Step by Step on a Riboflavin Kinase Minibinder

The target is riboflavin kinase from Candidatus Uhrbacteria, possibly a single domain of it, with this sequence: MKFSGMVIEGDKRGTALGFPTANLDTNIDLDPGVYAVWVHHLGERLEGVLCFGVKDAAGDMKCEVHLLDYVGNLYGCKLSIEVVGGRLSEIQELPDQDALRRKIEQDILKARLVLTS
The binder is a 92-residue minibinder, which started as: NNELKFEQFTFEAEVDDDDGKGKARVTVTVLKNPHGRRIANVYIEYSDGKKPKSLKSKITKDKDKMTKDIKKKMKDLSKSIKKAILKGLKKA

Predicted starting complex, target first:
């Protein structure tokens, strides 16, 4: 599955935990969950983790991408996304920040394993 | 569609930080896919407020290479922390 979206302003919760995310302004036909993705940006192909289905304040499903090994501001950029394989894990609402960080770290490890296969 | 399956091993230990004034909590996680490829992540939290550290191996089918990759990255850690990391990797 391939799609594109503009990076829009989102919440900074992932950034506070050390996992900056790009929020994409797009609608996709994908089951809620965590997925491994290739992200195409400025002619480069980068590893990423897509989190789809956490609802925003308006009740719309957020499309959030964390780029692995990338530093920079993506606001206003158009990203092209390729979903690789199946769902890595389900969306979890975890109030414990340590539990949330561990979940995100595990998802990142799963994504790396899928993307280098 | 289908949810991917992984084997996961987690080891946690709390040790004295020989280079600091407190304790360190060491978490070793190893993930392996059905084809035997694996990656290790080591997360270190400090009780004295020092910034947490994260070490990752390269992806490999070879457990010894996974361990060697982590050994290269842990050189500047205290002896007690290194011992806990190696114990976790050995058990994985």
């Amino acid at each position: 599955m391939k799609f594109s979206g503009m990076v829009i302003e989102g919440d900074k919760r992932g950034t506070a935990l050390g996992f900056p995310t790009a929020n994409l302004d797009t609608n996709i036909d994908l089951d809620p969950g965590v997925y491994a993705v290739w992200v195409h940006h400025l002619g480069e192909r980068l590893e990423g983790v897509l989190c789809f289905g956490v609802k925003d304040a308006a009740g719309d499903m957020k499309c959030e991408v964390h780029l692995l090994d990338y530093v920079g501001n993506l606001y206003g950029c158009k990203l092209s996304i390729e979903v690789v394989g199946g769902r890595l894990s389900e969306i979890q609402e975890l109030p414990d920040q340590d539990a949330l960080r561990r979940k995100i770290e595990q998802d990142i490890l799963k994504a790396r394993l899928v993307l280098t296969s | 569609n289908n949810e991917l399956k992984f084997e996961q091993f987690t080891f946690e230990a709390e040790v004295d930080d020989d280079d600091g004034k407190g304790k360190a909590r060491v978490t070793v996680t190893v993930l392996k896919n059905p084809h035997g490829r694996r990656i290790a992540n080591v997360y270190i939290e400090y009780s004295d407020g020092k910034k947490p550290k994260s070490l990752k191996s390269k992806i490999t089918k070879d457990k010894d290479k996974m361990t060697k990759d982590i050994k290269k990255k842990m050189k500047d850690l205290s002896k007690s922390i290194k011992k806990a990391i190696l114990k976790g990797l050995k058990k994985a």
All structures and all changes in binding described here were computed with a structure prediction model, and nothing was measured in the lab.

Step 1. With L4→M + R38→I + E45→D + I59→M, the binder likely ranks below the best design so far, which at this point was the starting design. L4 and I59 sit in loops of the binder, R38 and E45 on its third strand. The model could not place the starting design on the target with any confidence, and the variant fared no better in that respect. With no trustworthy contacts before or after, the structures don't explain the drop, and four mutations made together can't be told apart. None was kept.

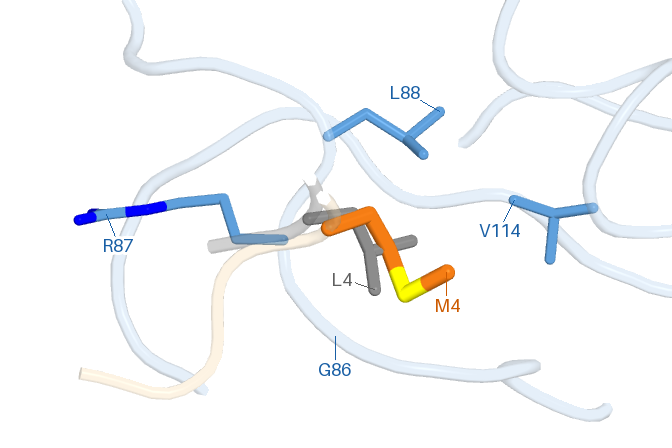
Close-up of L4→M in the binder, old side chain gray and new one orange, with the target's G86, R87, L88 and V114 in blue. Only one of the repeated predictions is pictured each time, with dashes for its possible hydrogen bonds; only those that persist from model to model count as bonds in the text.

Step 2. For the L4→S variant, the strength of binding is predicted to shrink. This mutation was made alone, in the loop near the start of the binder, and it swaps a greasy side chain for a small polar one. Neither version was placed reliably, so no contact can be blamed. A possible reason is the loss of oily surface at position 4. Leucine stayed.

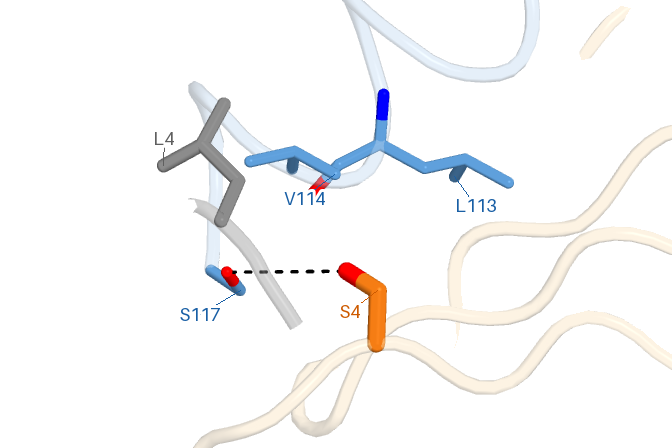
Close-up of L4→S, with the old binder laid onto the new pose and the target's L113, V114 and S117 shown.

Step 3. The Q8→I + R37→N variant may well bind the target more tightly than the best design so far. Q8 is on the binder's first strand and R37 on its third. The model now settled on a placement. In it, N37 rests against the target's T116, and its side chain hydrogen-bonds to the backbone of S117, while I8 has no lasting contact with the target. Asparagine is small and polar, which probably suits this polar end of the target, but the pair was never split, so I8 may have helped too. Both mutations were carried forward.

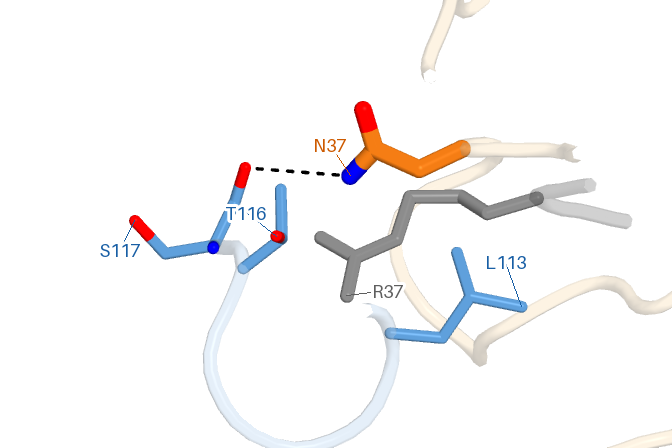
Close-up of R37→N, with the target's L113, T116 and S117.

Step 4. In the N2→D + F6→W variant, the predicted bond with the target is far weaker than in the best design so far. Both residues lie in the loop that leads into the first strand. Before, N2 brushed the target's V84, G85, G86 and V114, and F6 lay against K110. Afterward the model lost its reliable placement, and those contacts went with it. Tryptophan is bulkier than phenylalanine and aspartate adds a negative charge. Either could be the cause, and the pair doesn't say which. Both were dropped.

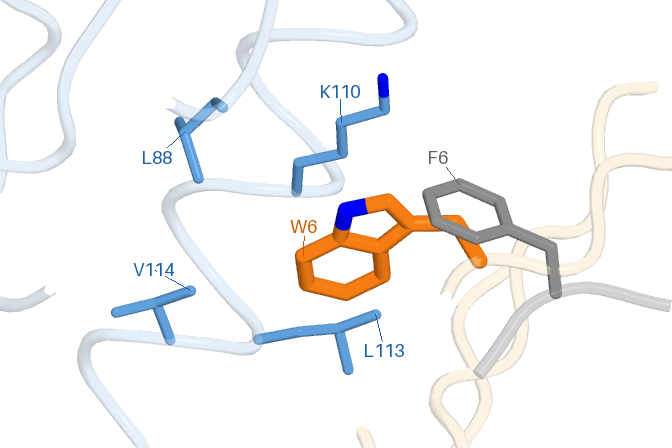
Close-up of F6→W, with the target's L88, K110, L113 and V114.

Step 5. The pair N2→Q + K32→E is expected to leave the complex with the target unchanged. N2 had only light contact with V84, G85, G86 and V114 of the target, and Q2 had none that lasted. On the second strand, K32 grazed the target's L113, and so did E32, despite the reversed charge. Contacts this faint probably carried little of the binding, which would fit the tie. The best design so far kept N2 and K32.

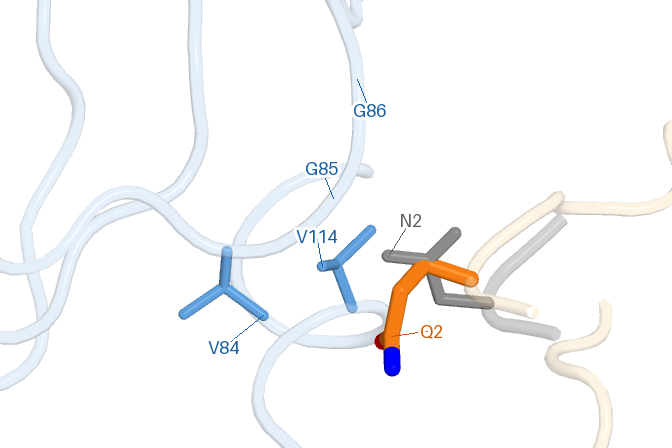
Close-up of N2→Q, with the target's V84, G85, G86 and V114.

Step 6. With E3→M, the binder likely ranks above the best design so far. E3, in the same opening loop, had no lasting contact with the target, whereas M3 lies against R87, S89 and E90. The binder also shifted in its modelled pose. N2 and L4 now each pair backbone to backbone with the target's R87, and L4 moved off K110, L113 and V114 to sit against G86. An uncharged, oily side chain probably settles on this loop more easily than a charged one. M3 was carried forward.

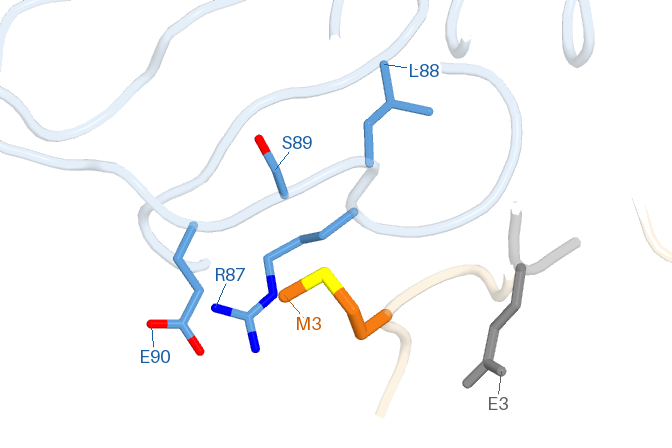
Close-up of E3→M, with the old binder laid onto the new pose and the target's R87, L88, S89 and E90 shown.

Step 7. For the R38→M + I59→V variant, the strength of binding is predicted to grow. On the third strand, M38 grazes the target's L113 just as R38 did. In its loop, V59 keeps the contacts of I59 with L113 and T116 but gives up R112. Elsewhere, the binder's R25 lost a salt bridge with the target's D98. The listed contacts thus shrank if anything, and they don't explain the gain. Both mutations were carried forward, with the credit unassigned.

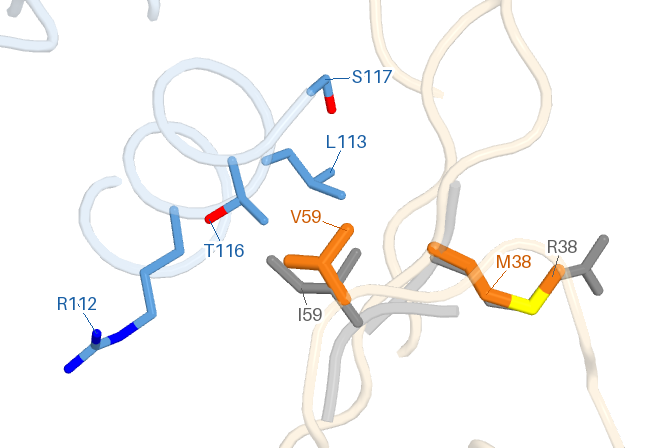
Close-up of R38→M and I59→V, with the target's R112, L113, T116 and S117.

Step 8. The I8→E + I39→V variant may well bind the target less tightly than the best design so far. On the first strand, I8 only skimmed the target's Q106 and K110, and E8 formed a salt bridge with K110. On the third strand, I39 lay against L109, R112 and L113, and the shorter V39 lost R112. That smaller contact may have cost more than the new salt bridge brought, though the two changes weren't tested apart. I8 and I39 stayed.

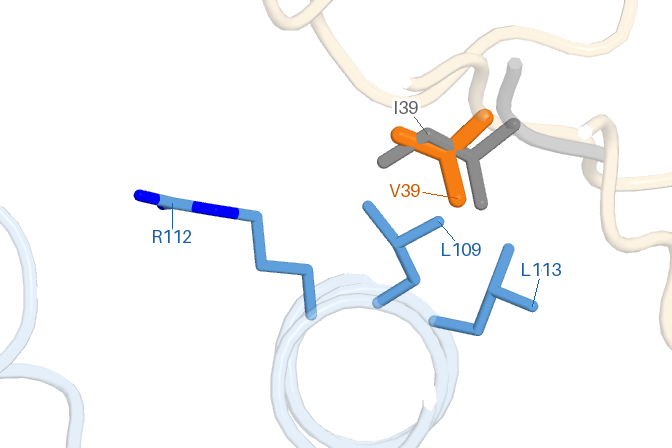
Close-up of I39→V, with the target's L109, R112 and L113.

Step 9. In the T27→F variant, the predicted bond with the target is as strong as in the best design so far. T27, on the second strand, had no lasting contact with the target. F27 reached R102, but only lightly, and nearby T29 came to rest against L109. A large ring that finds so little to press against would be expected to add little. T27 stayed for now.

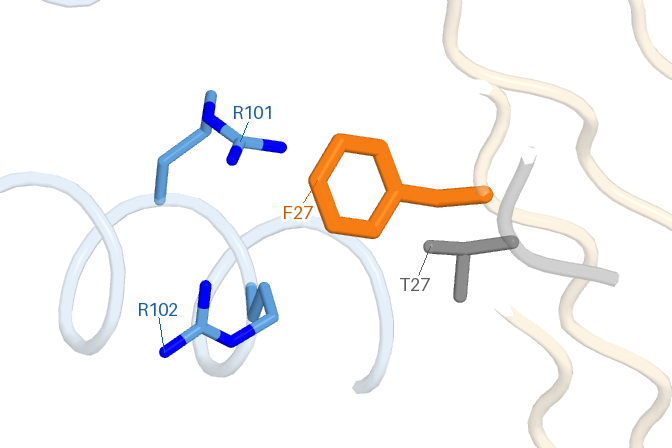
Close-up of T27→F, with the target's R101 and R102.

Step 10. Swapping N41→Q is expected to leave the complex with the target unchanged. N41, on the third strand, sat against the target's L109. Q41 kept that contact and added a hydrogen bond to E105 as well as packing against it. Both side chains are neutral amides differing in length, so similar behavior is plausible, although the extra contacts alone would have suggested a gain. N41 stayed.

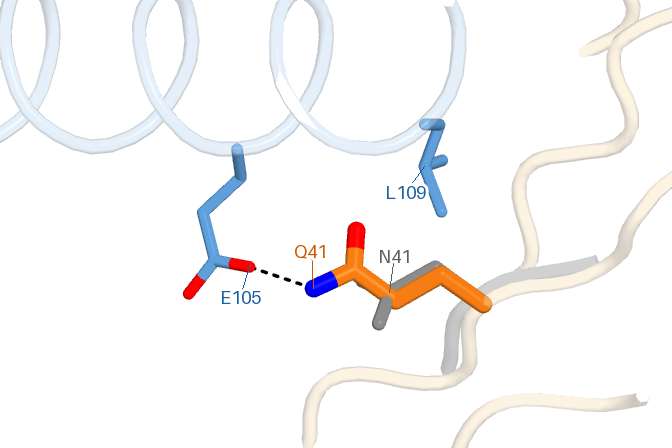
Close-up of N41→Q, with the target's E105 and L109.

Step 11. With L4→V + N41→Q, the binder likely ranks alongside the best design so far. In the opening loop, V4 kept the packing against G86 and the backbone pairing with R87 that L4 had, and it also touched L88. Q41 again bonded to E105 and rested on L109. Valine is smaller than leucine but just as oily, which may be why the loop tolerated it. Neither mutation was carried forward.

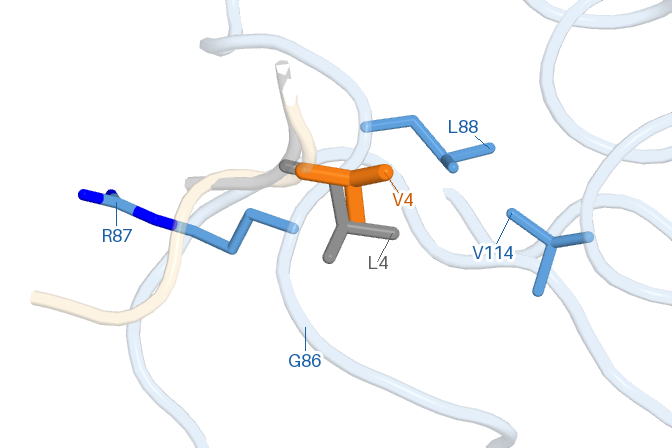
Close-up of L4→V, with the target's G86, R87, L88 and V114.

Step 12. For the L31→Y variant, the strength of binding is predicted to shrink sharply. L31, on the second strand, sat against the target's L109 and K110. Y31 kept both and added Q106, and the binder's F6 gained V114, while Y43 lost R101. On contacts alone, this hardly looks like a large loss. Tyrosine is bulkier and more polar than leucine, which may not suit this spot, but the structure doesn't prove it. L31 stayed.

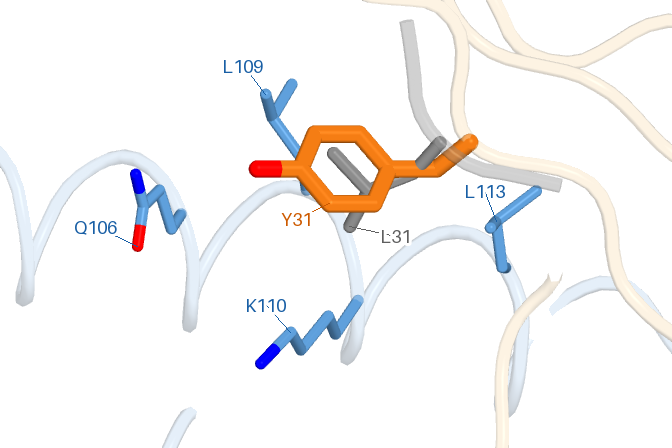
Close-up of L31→Y, with the target's Q106, L109, K110 and L113.

Step 13. The N2→E + F6→Q + I8→Q + L31→N variant may well bind the target far less tightly than the best design so far. Beforehand, N2 touched G86 and hydrogen-bonded to R87, F6 covered L88, K110 and L113, I8 skimmed Q106 and K110, and L31 lay on L109 and K110. Afterward the model had no dependable placement at all. Three oily side chains became polar at once, which probably stripped the binder of much of its grip, though no single mutation can be blamed. All four were dropped.

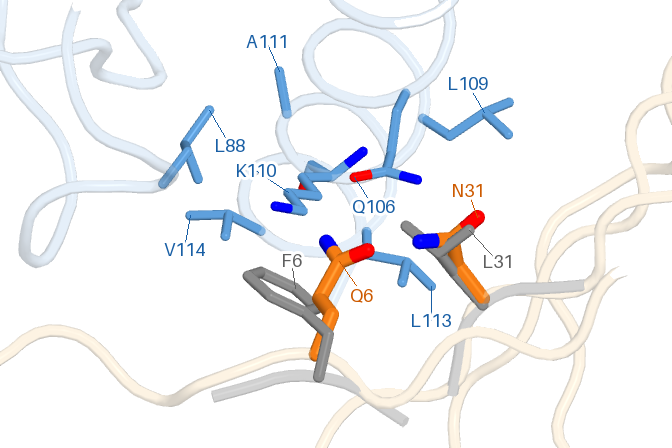
Close-up of F6→Q and L31→N, with the variant laid onto the earlier design's pose and the target's L88, Q106, L109, K110, A111, L113 and V114 shown.

Step 14. In the E45→R variant, the predicted bond with the target is as strong as in the best design so far. E45, on the third strand, sat near the target's D98, negative beside negative. R45 turned that into a salt bridge, and N41 gained contact with E105. By charge alone, this should have helped, so the contacts don't explain the tie. E45 stayed.

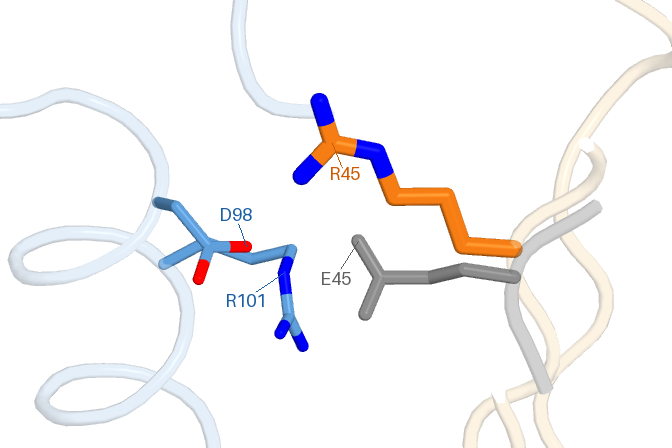
Close-up of E45→R, with the target's D98 and R101.

Step 15. The pair N2→R + I39→H is expected to weaken the complex with the target. R2 kept the backbone pairing with R87 but lost the packing on G86 and a further hydrogen bond to R87. H39 touched the same L109, R112 and L113 as I39 had. Elsewhere, N1 gained packing and hydrogen bonds at the target's D31, and K56 came away from L109. Histidine is more polar than isoleucine, a likely poorer partner for two leucines, but R2 may share the blame. Neither was kept.

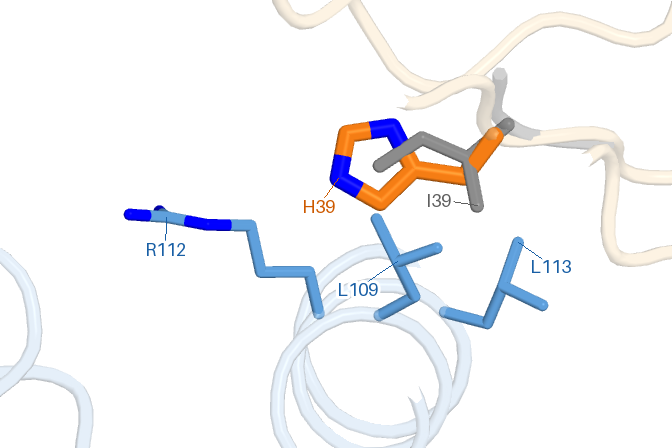
Close-up of I39→H, with the target's L109, R112 and L113.

Step 16. With F6→E, the binder likely ranks far below the best design so far. F6 had lain against the target's L88, K110 and L113, while E6 only grazed K110 and L113. L31 picked up L113, but N2 lost its backbone pairing with R87, and M3 came off R87 and S89. This mutation was alone, so the loss belongs to position 6. Glutamate's charge is opposite to that of K110, yet this probably couldn't replace the broad oily ring. F6 stayed.

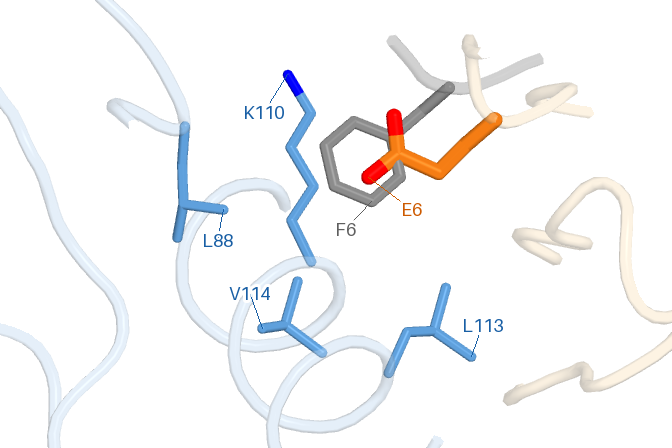
Close-up of F6→E, with the target's L88, K110, L113 and V114.

Step 17. For the M3→A + I8→H + L31→K + V59→L variant, the strength of binding is predicted to shrink sharply. M3 had covered R87, S89 and E90, I8 had skimmed Q106 and K110, L31 had sat on L109 and K110, and V59 on L113 and T116. The model could no longer place the variant reliably. One likely contributor is K31, which would bring a positive charge toward the target's positive K110, but the four were never separated. All were dropped.

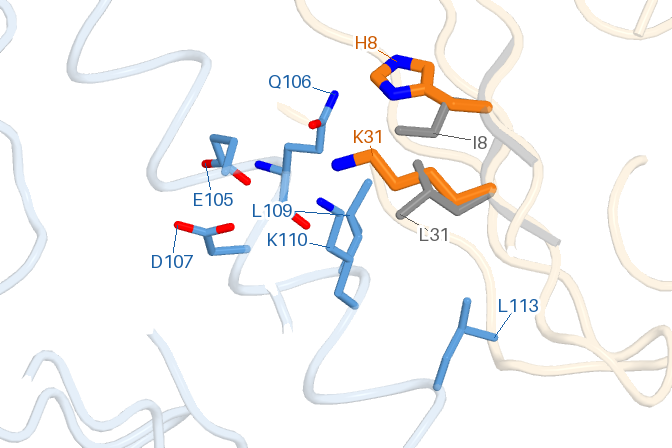
Close-up of I8→H and L31→K, with the variant laid onto the earlier design's pose and the target's E105, Q106, D107, L109, K110 and L113 shown.

Step 18. The L4→V + T27→F + K68→A + K87→E variant may well bind the target more tightly than the best design so far. V4 rests on G86, R87 and L88 and keeps its backbone pairing with R87. F27 now lies firmly against R102. F6 gained V114, T29 gained L109 and N37 gained S117, while M3 lost E90 and Y43 lost R101. K68 and K87, on the binder's helices, touched nothing on the target before or after. The added packing probably helped, but the gain belongs to the group. All four were carried forward.

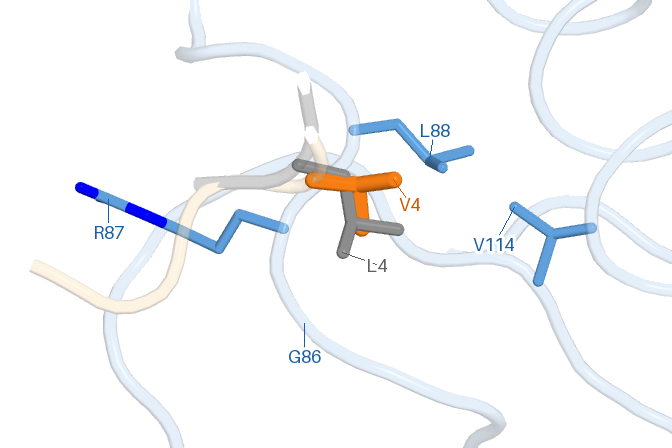
Close-up of L4→V, with the target's G86, R87, L88 and V114.

That variant was the last one tried and the overall best, predicted to bind far better than the starting design, with a confidently modelled interface. Its sequence is: NNMVKFEIFTFEAEVDDDDGKGKARVFVTVLKNPHGNMIANVYIEYSDGKKPKSLKSKVTKDKDKMTADIKKKMKDLSKSIKKAILEGLKKA

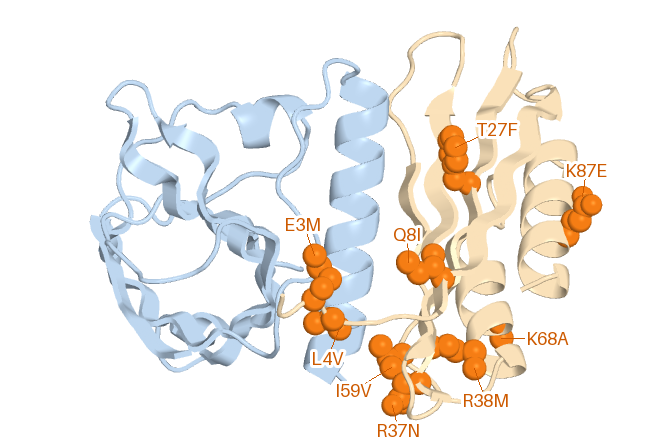
The whole final complex, target in pale blue and binder in pale orange, with the side chains that differ from the start as orange spheres.

What does this target want from a binder? The predictions favor an oily core set against the target's last helix. F6 covers L88, K110, L113 and V114, L31 sits on L109 and K110, and I39 on L109, R112 and L113. Position 6 seems to need its phenylalanine, since glutamate alone was predicted to cost a great deal. Position 31 favors leucine, since tyrosine alone was also costly. At 39, valine and histidine appeared only in losing pairs, so the case for isoleucine is softer.

Around the loop from G86 to S89, the predictions favor uncharged, oily side chains at positions 3 and 4, with backbone pairing to R87. Methionine beat glutamate at 3. At 4, valine held its own and serine looked worse, though serine was tested before the pose had settled. Near T116 and S117, a small polar N37 and a modest oily V59 belong to the best design, but both arrived with partners.

Some positions are forgiving. N41 and E45 each accepted a swap at no predicted cost, and extra polar contacts there brought no predicted gain. What to avoid, on this evidence, is putting charged or polar side chains where the oily core meets the helix, even when an opposite charge such as K110 is close by.